# Reading a minibinder's interface with a fructose PTS IIB subunit

The binder covered a largely nonpolar surface, formed by helices and neighbouring loops and edged with polar side chains, on the fructose PTS transporter subunit IIB from Tissierellia. The starting design was an 80-residue minibinder that laid two helices across this surface.

Target sequence: MNILAVTSCPLGIVCTNLAKEALEQAAKQANVNIKVETQGIFIENEITSSDIKKAKAVILTNDGPIDGKERFEGLPVIYVSCKDIIQNSLNIIKNIK

Starting binder: SRASKEKYRELLRETKDEIDDIRRELREIMERNDGDGDDDDDGDDDIQRQLDRLFRRMERLEDKYADRFRRMEERDARRG

Predicted complex (target, then binder):
């Protein structure tokens, strides 16, 4: 199973990276493939059209604006805060099933 | 620009130790949540208070590095 995530905060340094690490660790535990794009001053690890075609769902942070949300039309979208991801990433990923 | 992106990555490397400390503290708080939870509401309230403090520390750290990066960009703009 392949899932995507976009984490965003004003700079993309602290909470976006902690949330990214939490999601990657939880996906590994759940035996799920994940690709996490981070958005701040720069976009890192940008999600491509090929990534979207393979994905079952996308997790978007709701703490601020996310560029390119229209890319995910047609995918199930899960909105969560960075805090929720950091505290609860495994349950978030398990509930996508 | 590529020069700005390299400075951003350098800033990420500088923050690594502080992020590692936050990650360690988060693990300790979460382990406490798994431990002794027989008290009425003190356990949950105390854990949430610790998490709130940690999240405020994360916000302060983000602001610190955002300001630092902005100053670096302003210097480059003046020199350009």
């Amino acid at each position: 199973m392949n899932i995507l995530a976009v984490t965003s905060c004003p700079l993309g340094i602290v909470c976006t990276n902690l949330a990214k690490e939490a999601l990657e660790q939880a996906a590994k535990q759940a035996n799920v493939n994940i690709k996490v794009e981070t958005q701040g001053i720069f976009i890192e690890n940008e999600i491509t059209s090929s990534d979207i075609k393979k994905a079952k769902a996308v997790i978007l942070t709701n703490d601020g604006p996310i560029d390119g949300k229209e890319r995910f039309e047609g995918l199930p979208v899960i909105y969560v805060s960075c805090k929720d991801i950091i505290q609860n990433s495994l349950n978030i990923i398990k509930n996508i099933k | 620009s590529r020069a700005s992106k390299e400075k951003y990555r350098e800033l990420l490397r500088e923050t690594k130790d502080e992020i590692d400390d936050i990650r360690r503290e988060l693990r300790e708080i979460m382990e406490r949540n798994d431990g002794d939870g027989d008290d009425d509401d003190d356990g949950d309230d105390d854990i949430q208070r610790q998490l709130d403090r940690l999240f405020r520390r994360m916000e302060r750290l983000e602001d610190k590095y955002a300001d630092r990066f902005r100053r670096m960009e302003e210097r480059d703009a003046r020199r350009g």

Every structure and effect here was computed, and none was confirmed by experiment. Each candidate was compared with the parent sequence, meaning the best design up to that point.

## 1. S4G

With S4G, the binder was predicted to hold the target about as strongly as before. Ser4, early in the first helix, only grazed the target's Phe42, and glycine did the same, so there was probably little to lose. The substitution was not kept.

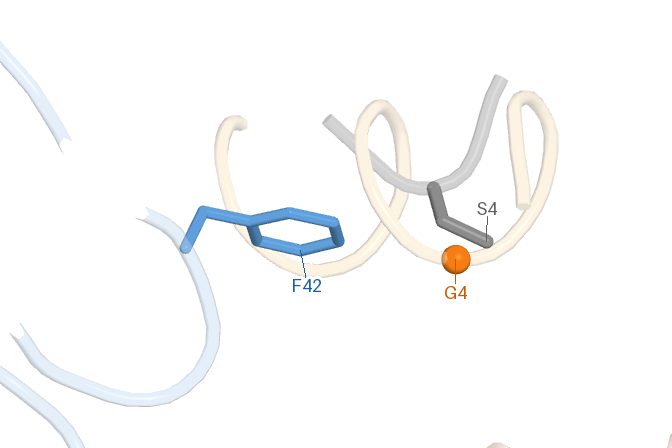
S4G beside the target's Phe42, with the old side chain gray, the new one orange and target residues blue. Throughout, dashed lines are the polar contacts of just the one model drawn; only those that persist from model to model count as bonds in the text.

## 2. A66E

Predicted binding by the A66E variant resembled that of the parent sequence. Ala66, in the second helix, brushed the target's Leu11. Glutamate also reached the target's Pro10, but only lightly, and neither residue offered its charge a partner. Alanine stayed.

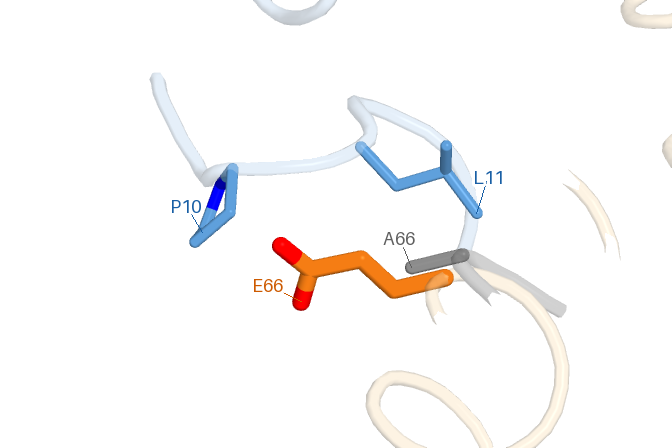
A66E near the target's Pro10 and Leu11.

## 3. L12K

L12K strengthened predicted binding. Leu12, in the first helix, had rested against the target's Ile13. Lysine kept that contact and added a salt bridge to the target's Glu44, while the binder's Glu62 gained a hydrogen bond to the backbone of the target's Cys15. Lysine probably suited the spot because its hydrocarbon stem can cover a nonpolar neighbour while its tip reaches an acid. This became the parent sequence.

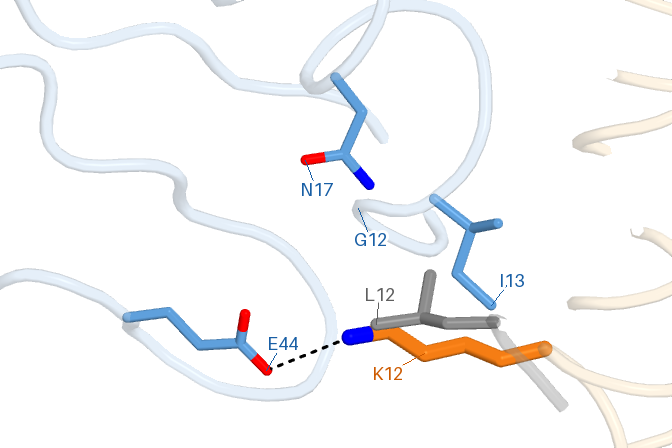
L12K with the target's Gly12, Ile13, Asn17 and Glu44.

## 4. K5L+T15V+L26W

The next candidate carried K5L+T15V+L26W, and modelled binding held steady. All three sat in the first helix. Leu5 lay against the target's Phe42 as lysine had, and Val15 skimmed the target's Ile13 as threonine had. Where Leu26 had packed against the target's Ile86, tryptophan hydrogen-bonded to that residue's backbone and covered Leu18 and Ala22.

Elsewhere, the binder's Met58 gained contact with the target's Ile86, but its Phe55 left Gln87 and its Glu62 lost hydrogen bonds to the target's backbone. Gains and losses may have cancelled, and the set was dropped.

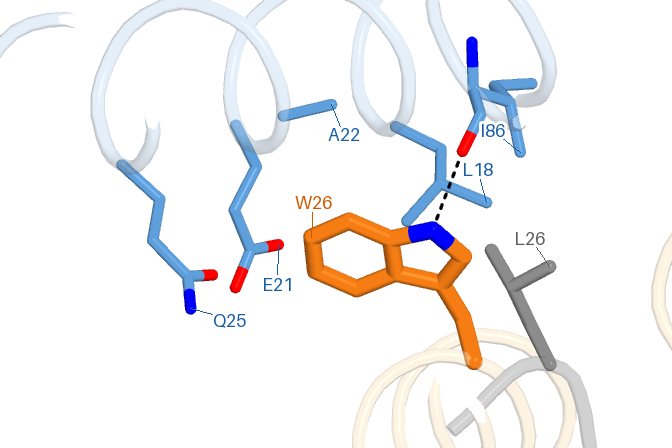
L26W among the target's Leu18, Glu21, Ala22, Gln25 and Ile86.

## 5. E10R+N33R+R75E

Owing to E10R+N33R+R75E, the complex was predicted to strengthen. Binder positions 10 and 75 had no lasting contact with the target before or after. Asn33, late in the first helix, had none either, but the longer arginine hydrogen-bonded to the backbone of the target's Gln87. That was the most visible explanation, although Arg33 was never tested alone and the charge swaps may have contributed. All three were carried forward.

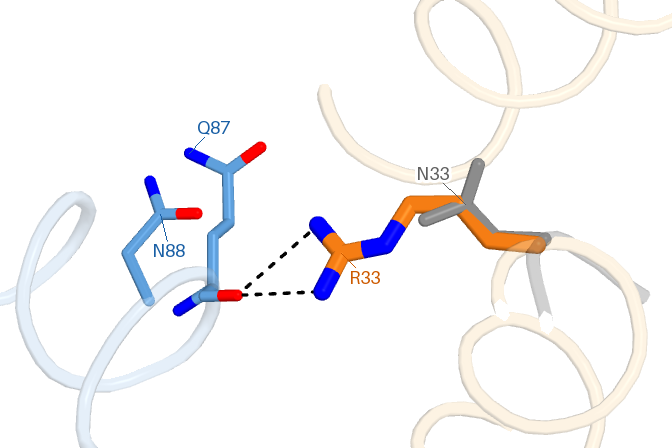
N33R beside the target's Gln87 and Asn88.

## 6. D41G

Against the parent sequence, D41G was predicted to leave binding much the same. Neither aspartate nor glycine at this position in the second helix engaged the target, which fitted the outcome. Asp41 remained.

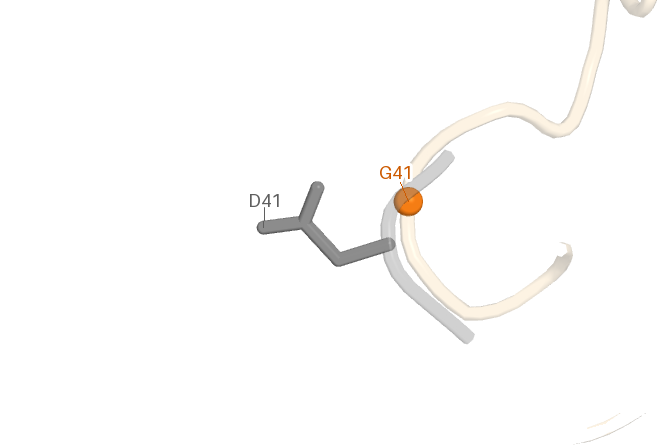
D41G, with no target residue close enough to be drawn.

## 7. M30L

With M30L, the binder was expected to bind more strongly. Met30, in the first helix, had leaned on the target's Gln87, whereas leucine sat against Ala22 and Gln25. Along the same binder helix, Leu11 and Ile19 gained packing against the target's Ile13, and Ile22 against Leu18.

In the second helix, Leu51 and Phe55 lost touch with the target's Gln87, and Glu62 lost its hydrogen bond to the target's Gly12 backbone. The shorter, branched side chain apparently let the first helix settle better onto nonpolar surface. This candidate became the parent sequence.

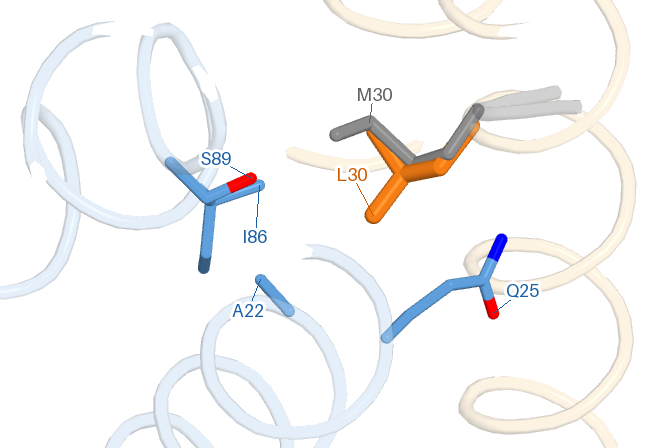
M30L, with the old binder laid onto the new pose, near the target's Ala22, Gln25, Ile86 and Ser89.

## 8. E31R

Computed binding by the E31R variant was close to that of the parent sequence. Either side chain at this first-helix position only grazed the target's uncharged Gln25, so reversing the charge probably mattered little. The binder's Arg27 gained packing against the target's Glu21, without evident benefit. Glu31 stayed.

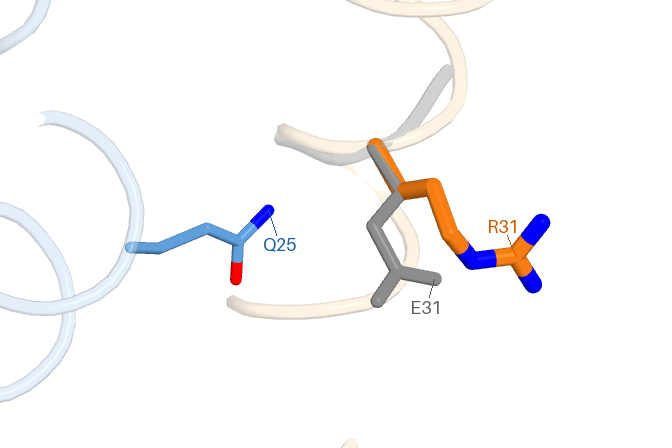
E31R next to the target's Gln25.

## 9. R23I+D34E+G80S

R23I+D34E+G80S left predicted binding essentially unchanged. In the first helix, Arg23 had covered the target's Leu18 and formed a salt bridge with Glu21, while isoleucine merely packed against Glu21. Asp34 had touched the target's Leu90 and made a backbone hydrogen bond with Gln29; glutamate packed against and hydrogen-bonded to Gln29 but left Leu90. The terminal residue 80 stayed clear of the target.

The binder's Arg27 and Arg33 also lost hydrogen bonds to the target's Gln25 and Ser89, respectively. These polar links seemed dispensable, at least in this combination. Nothing was kept.

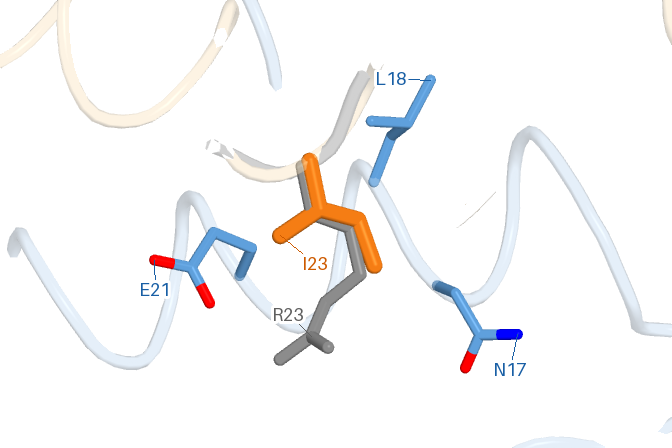
R23I with the target's Asn17, Leu18 and Glu21.

## 10. K5E+E62R+F69L

When K5E+E62R+F69L was tried, binding held roughly level in the model. Glu5 still lay against the target's Phe42. In the second helix, Glu62 had packed against the target's Val14 and Cys15 and hydrogen-bonded to the Cys15 backbone, whereas arginine only brushed Leu11 and Val14. Leu69 barely reached the target's Leu11 and Ile41, which phenylalanine had covered. The contacts did not explain why this thinner interface fared as well, and the parent sequence stood.

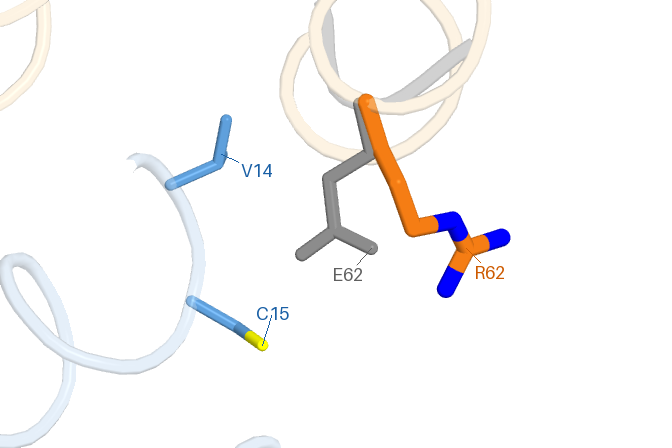
E62R near the target's Val14 and Cys15.

## 11. R33K+F55Y+E62D

As a result of R33K+F55Y+E62D, the predicted complex weakened sharply. Lys33 made no lasting contact, giving up arginine's hydrogen bonds to the target's Gln87 backbone and Ser89. In the second helix, Tyr55 kept phenylalanine's packing against the target's Lys83 and Ile86, added Gln87, and hydrogen-bonded to the Lys83 backbone. The shorter Asp62 bonded to the backbone of the target's Val14 instead of Cys15.

The binder's Leu11 also came away from the target's Ile13, and its Leu26 from Leu18 and Glu21, despite some gains elsewhere. Poorer seating of the first helix was a plausible cause, but no single substitution could be blamed. All were discarded.

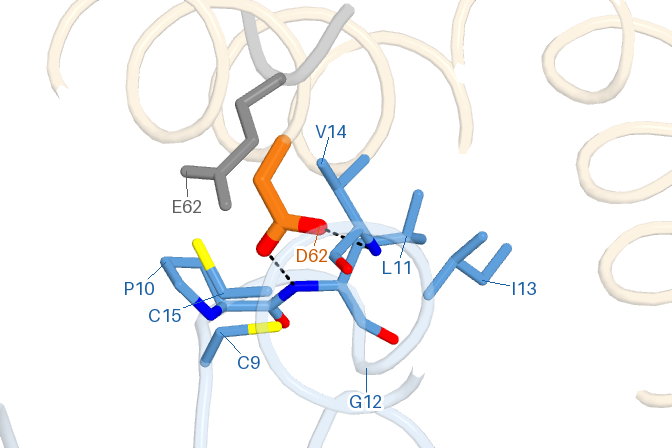
E62D beside the target's stretch from Cys9 to Cys15.

## 12. I22V

Relative to the parent sequence, I22V was predicted to make neither a better nor a poorer binder. Valine, one carbon smaller, still packed against the target's Leu18 from the first helix, so either branched side chain seemed sufficient. Ile22 was retained.

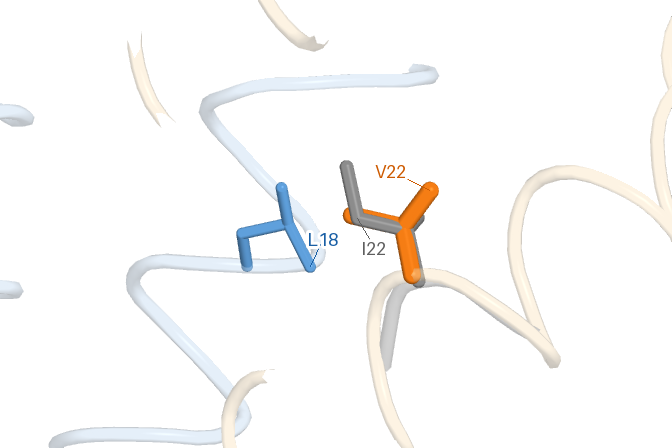
I22V against the target's Leu18.

## 13. F55L

Given F55L, the binder was expected to bind about as strongly as before. Phe55 had lain against the target's Lys83 and Ile86, and leucine lay against Ile86 and Gln87. The binder's Arg33 and Gln48 lost hydrogen bonds to the target's Ser89 and Gln87, respectively. Covering Ile86 evidently did not require an aromatic ring. The parent sequence was unchanged.

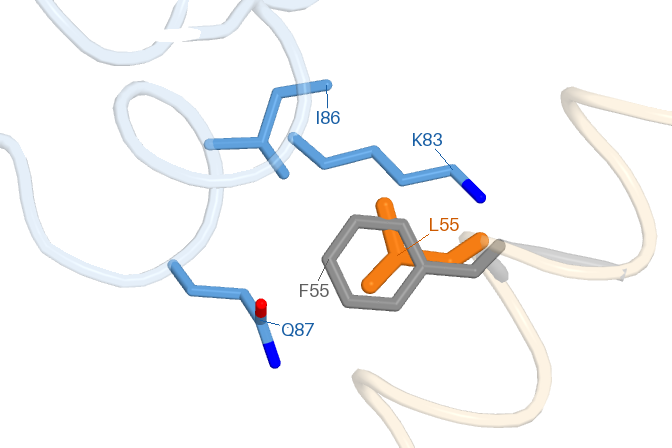
F55L with the target's Lys83, Ile86 and Gln87.

## 14. K7V+F55L+E59D

Predicted binding by the K7V+F55L+E59D variant surpassed that of the parent sequence. Binder position 7 made no steady contact either way, Leu55 packed as in the previous candidate, and Asp59 kept glutamate's salt bridge to the target's Lys83. The binder's Arg9, Arg27 and Leu51 gained packing against the target's Phe42, Glu21 and Gln87, respectively, while some peripheral hydrogen bonds disappeared.

Since F55L alone had been neutral, the gain presumably needed K7V, E59D or the combination, though the contacts did not settle which. All three entered the parent sequence.

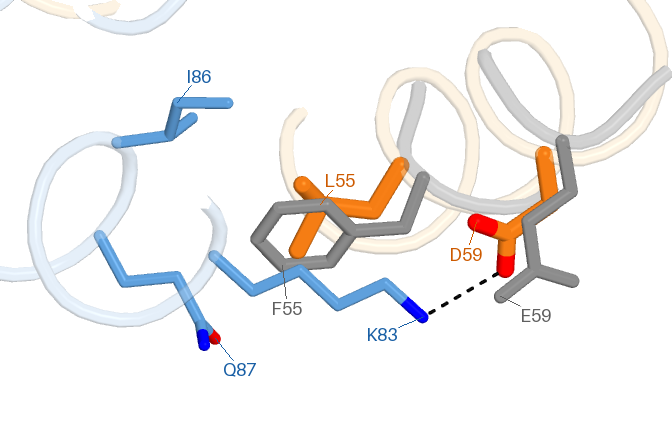
F55L and E59D near the target's Lys83, Ile86 and Gln87.

## 15. L26F+D36L+M58Y

L26F+D36L+M58Y greatly weakened predicted binding. Phe26 kept leucine's contacts with the target's Leu18 and Ile86 but traded Glu21 for Ala22. Position 36, in a binder loop, stayed off the target. Met58, in the second helix, had spanned the target's Val14, Cys15, Leu18, Lys83 and Ile86, and tyrosine kept all but Lys83.

The binder's Leu30 lost the target's Ala22, and its Asp34 lost Gln29 and Leu90. Rigid rings may have fitted this central patch less well than the aliphatic side chains had. The set was rejected.

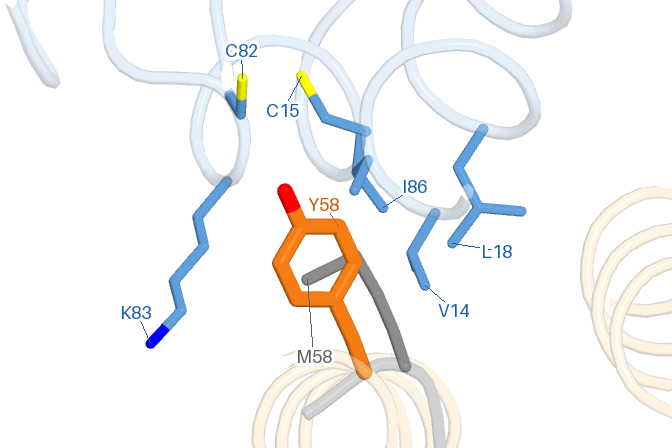
M58Y among the target's Val14, Cys15, Leu18, Cys82, Lys83 and Ile86.

## 16. L26F

L26F was then tried alone, and modelled binding dropped. Phenylalanine kept leucine's contacts and added the target's Ala22, but the binder's Leu30 and Asp34 suffered the same losses as before. The ring probably displaced the end of the first helix. Size alone was not a sufficient explanation, since tryptophan had been tolerated in an earlier combination, with Met30 still present.

The drop was smaller than in candidate 15, suggesting an added cost there from M58Y, D36L or both. Leu26 stayed.

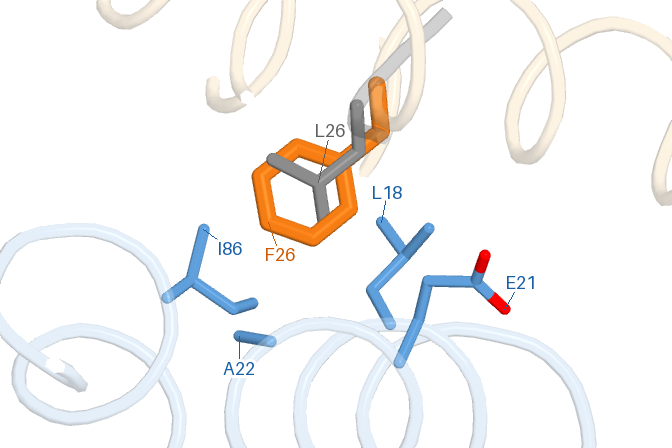
L26F with the target's Leu18, Glu21, Ala22 and Ile86.

## 17. E31R

With E31R made on the newer parent sequence, the predicted complex stayed about as stable. Position 31 again only skimmed the target's Gln25. The binder's Arg27 regained a backbone hydrogen bond with Gln25, to no clear effect, and the substitution was not kept.

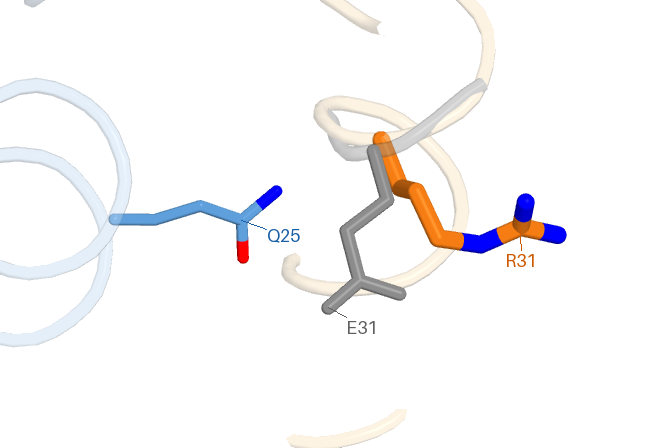
E31R beside the target's Gln25.

## The final design and what the predictions favored

The best design was candidate 14, carrying K7V+E10R+L12K+M30L+N33R+F55L+E59D+R75E. It was predicted to bind far better than the starting design, with a confidently modelled interface.

Final binder: SRASKEVYRRLKRETKDEIDDIRRELREILERRDGDGDDDDDGDDDIQRQLDRLLRRMDRLEDKYADRFRRMEEEDARRG

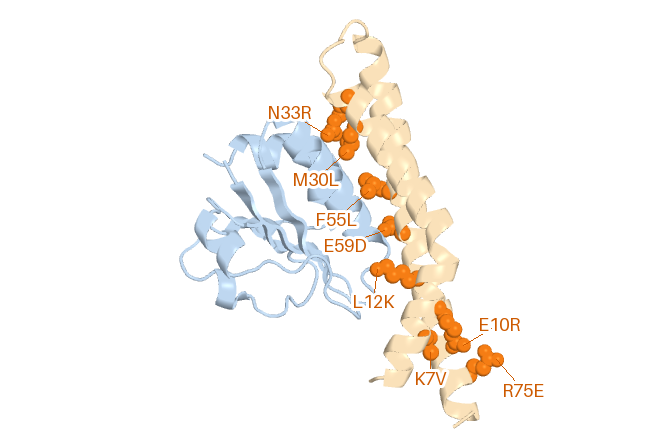
The final complex, with the target pale blue, the binder pale orange and side chains that differ from the start as orange spheres.

The predictions favored aliphatic cover for the target's Ile13, Val14, Leu18, Ala22 and Ile86, supplied by the binder's Leu11, Ile19, Ile22, Leu26, Leu30, Leu55, Met58 and Leu61. Leucine beat methionine at 30, while valine also served at 22 and phenylalanine at 55. The binder's aromatic Tyr8, Tyr65 and Phe69 lay toward the target's loops.

Around the rim, the best-supported choice was the binder's Lys12, paired with the target's Glu44. Successful combinations also included Arg33, reaching the target's Gln87 backbone, and Asp59, facing its Lys83. The binder's Glu62 bonded to the target's Cys15 backbone but did not appear essential, and binder positions 4, 31, 41 and 66 were indifferent to the substitutions tried.

The predictions argued against phenylalanine at binder position 26 and, less specifically, against adding D36L+M58Y to it or making R33K+F55Y+E62D together. In each of these cases, the first helix lost part of its packing against the target, and new contacts did not make up for it.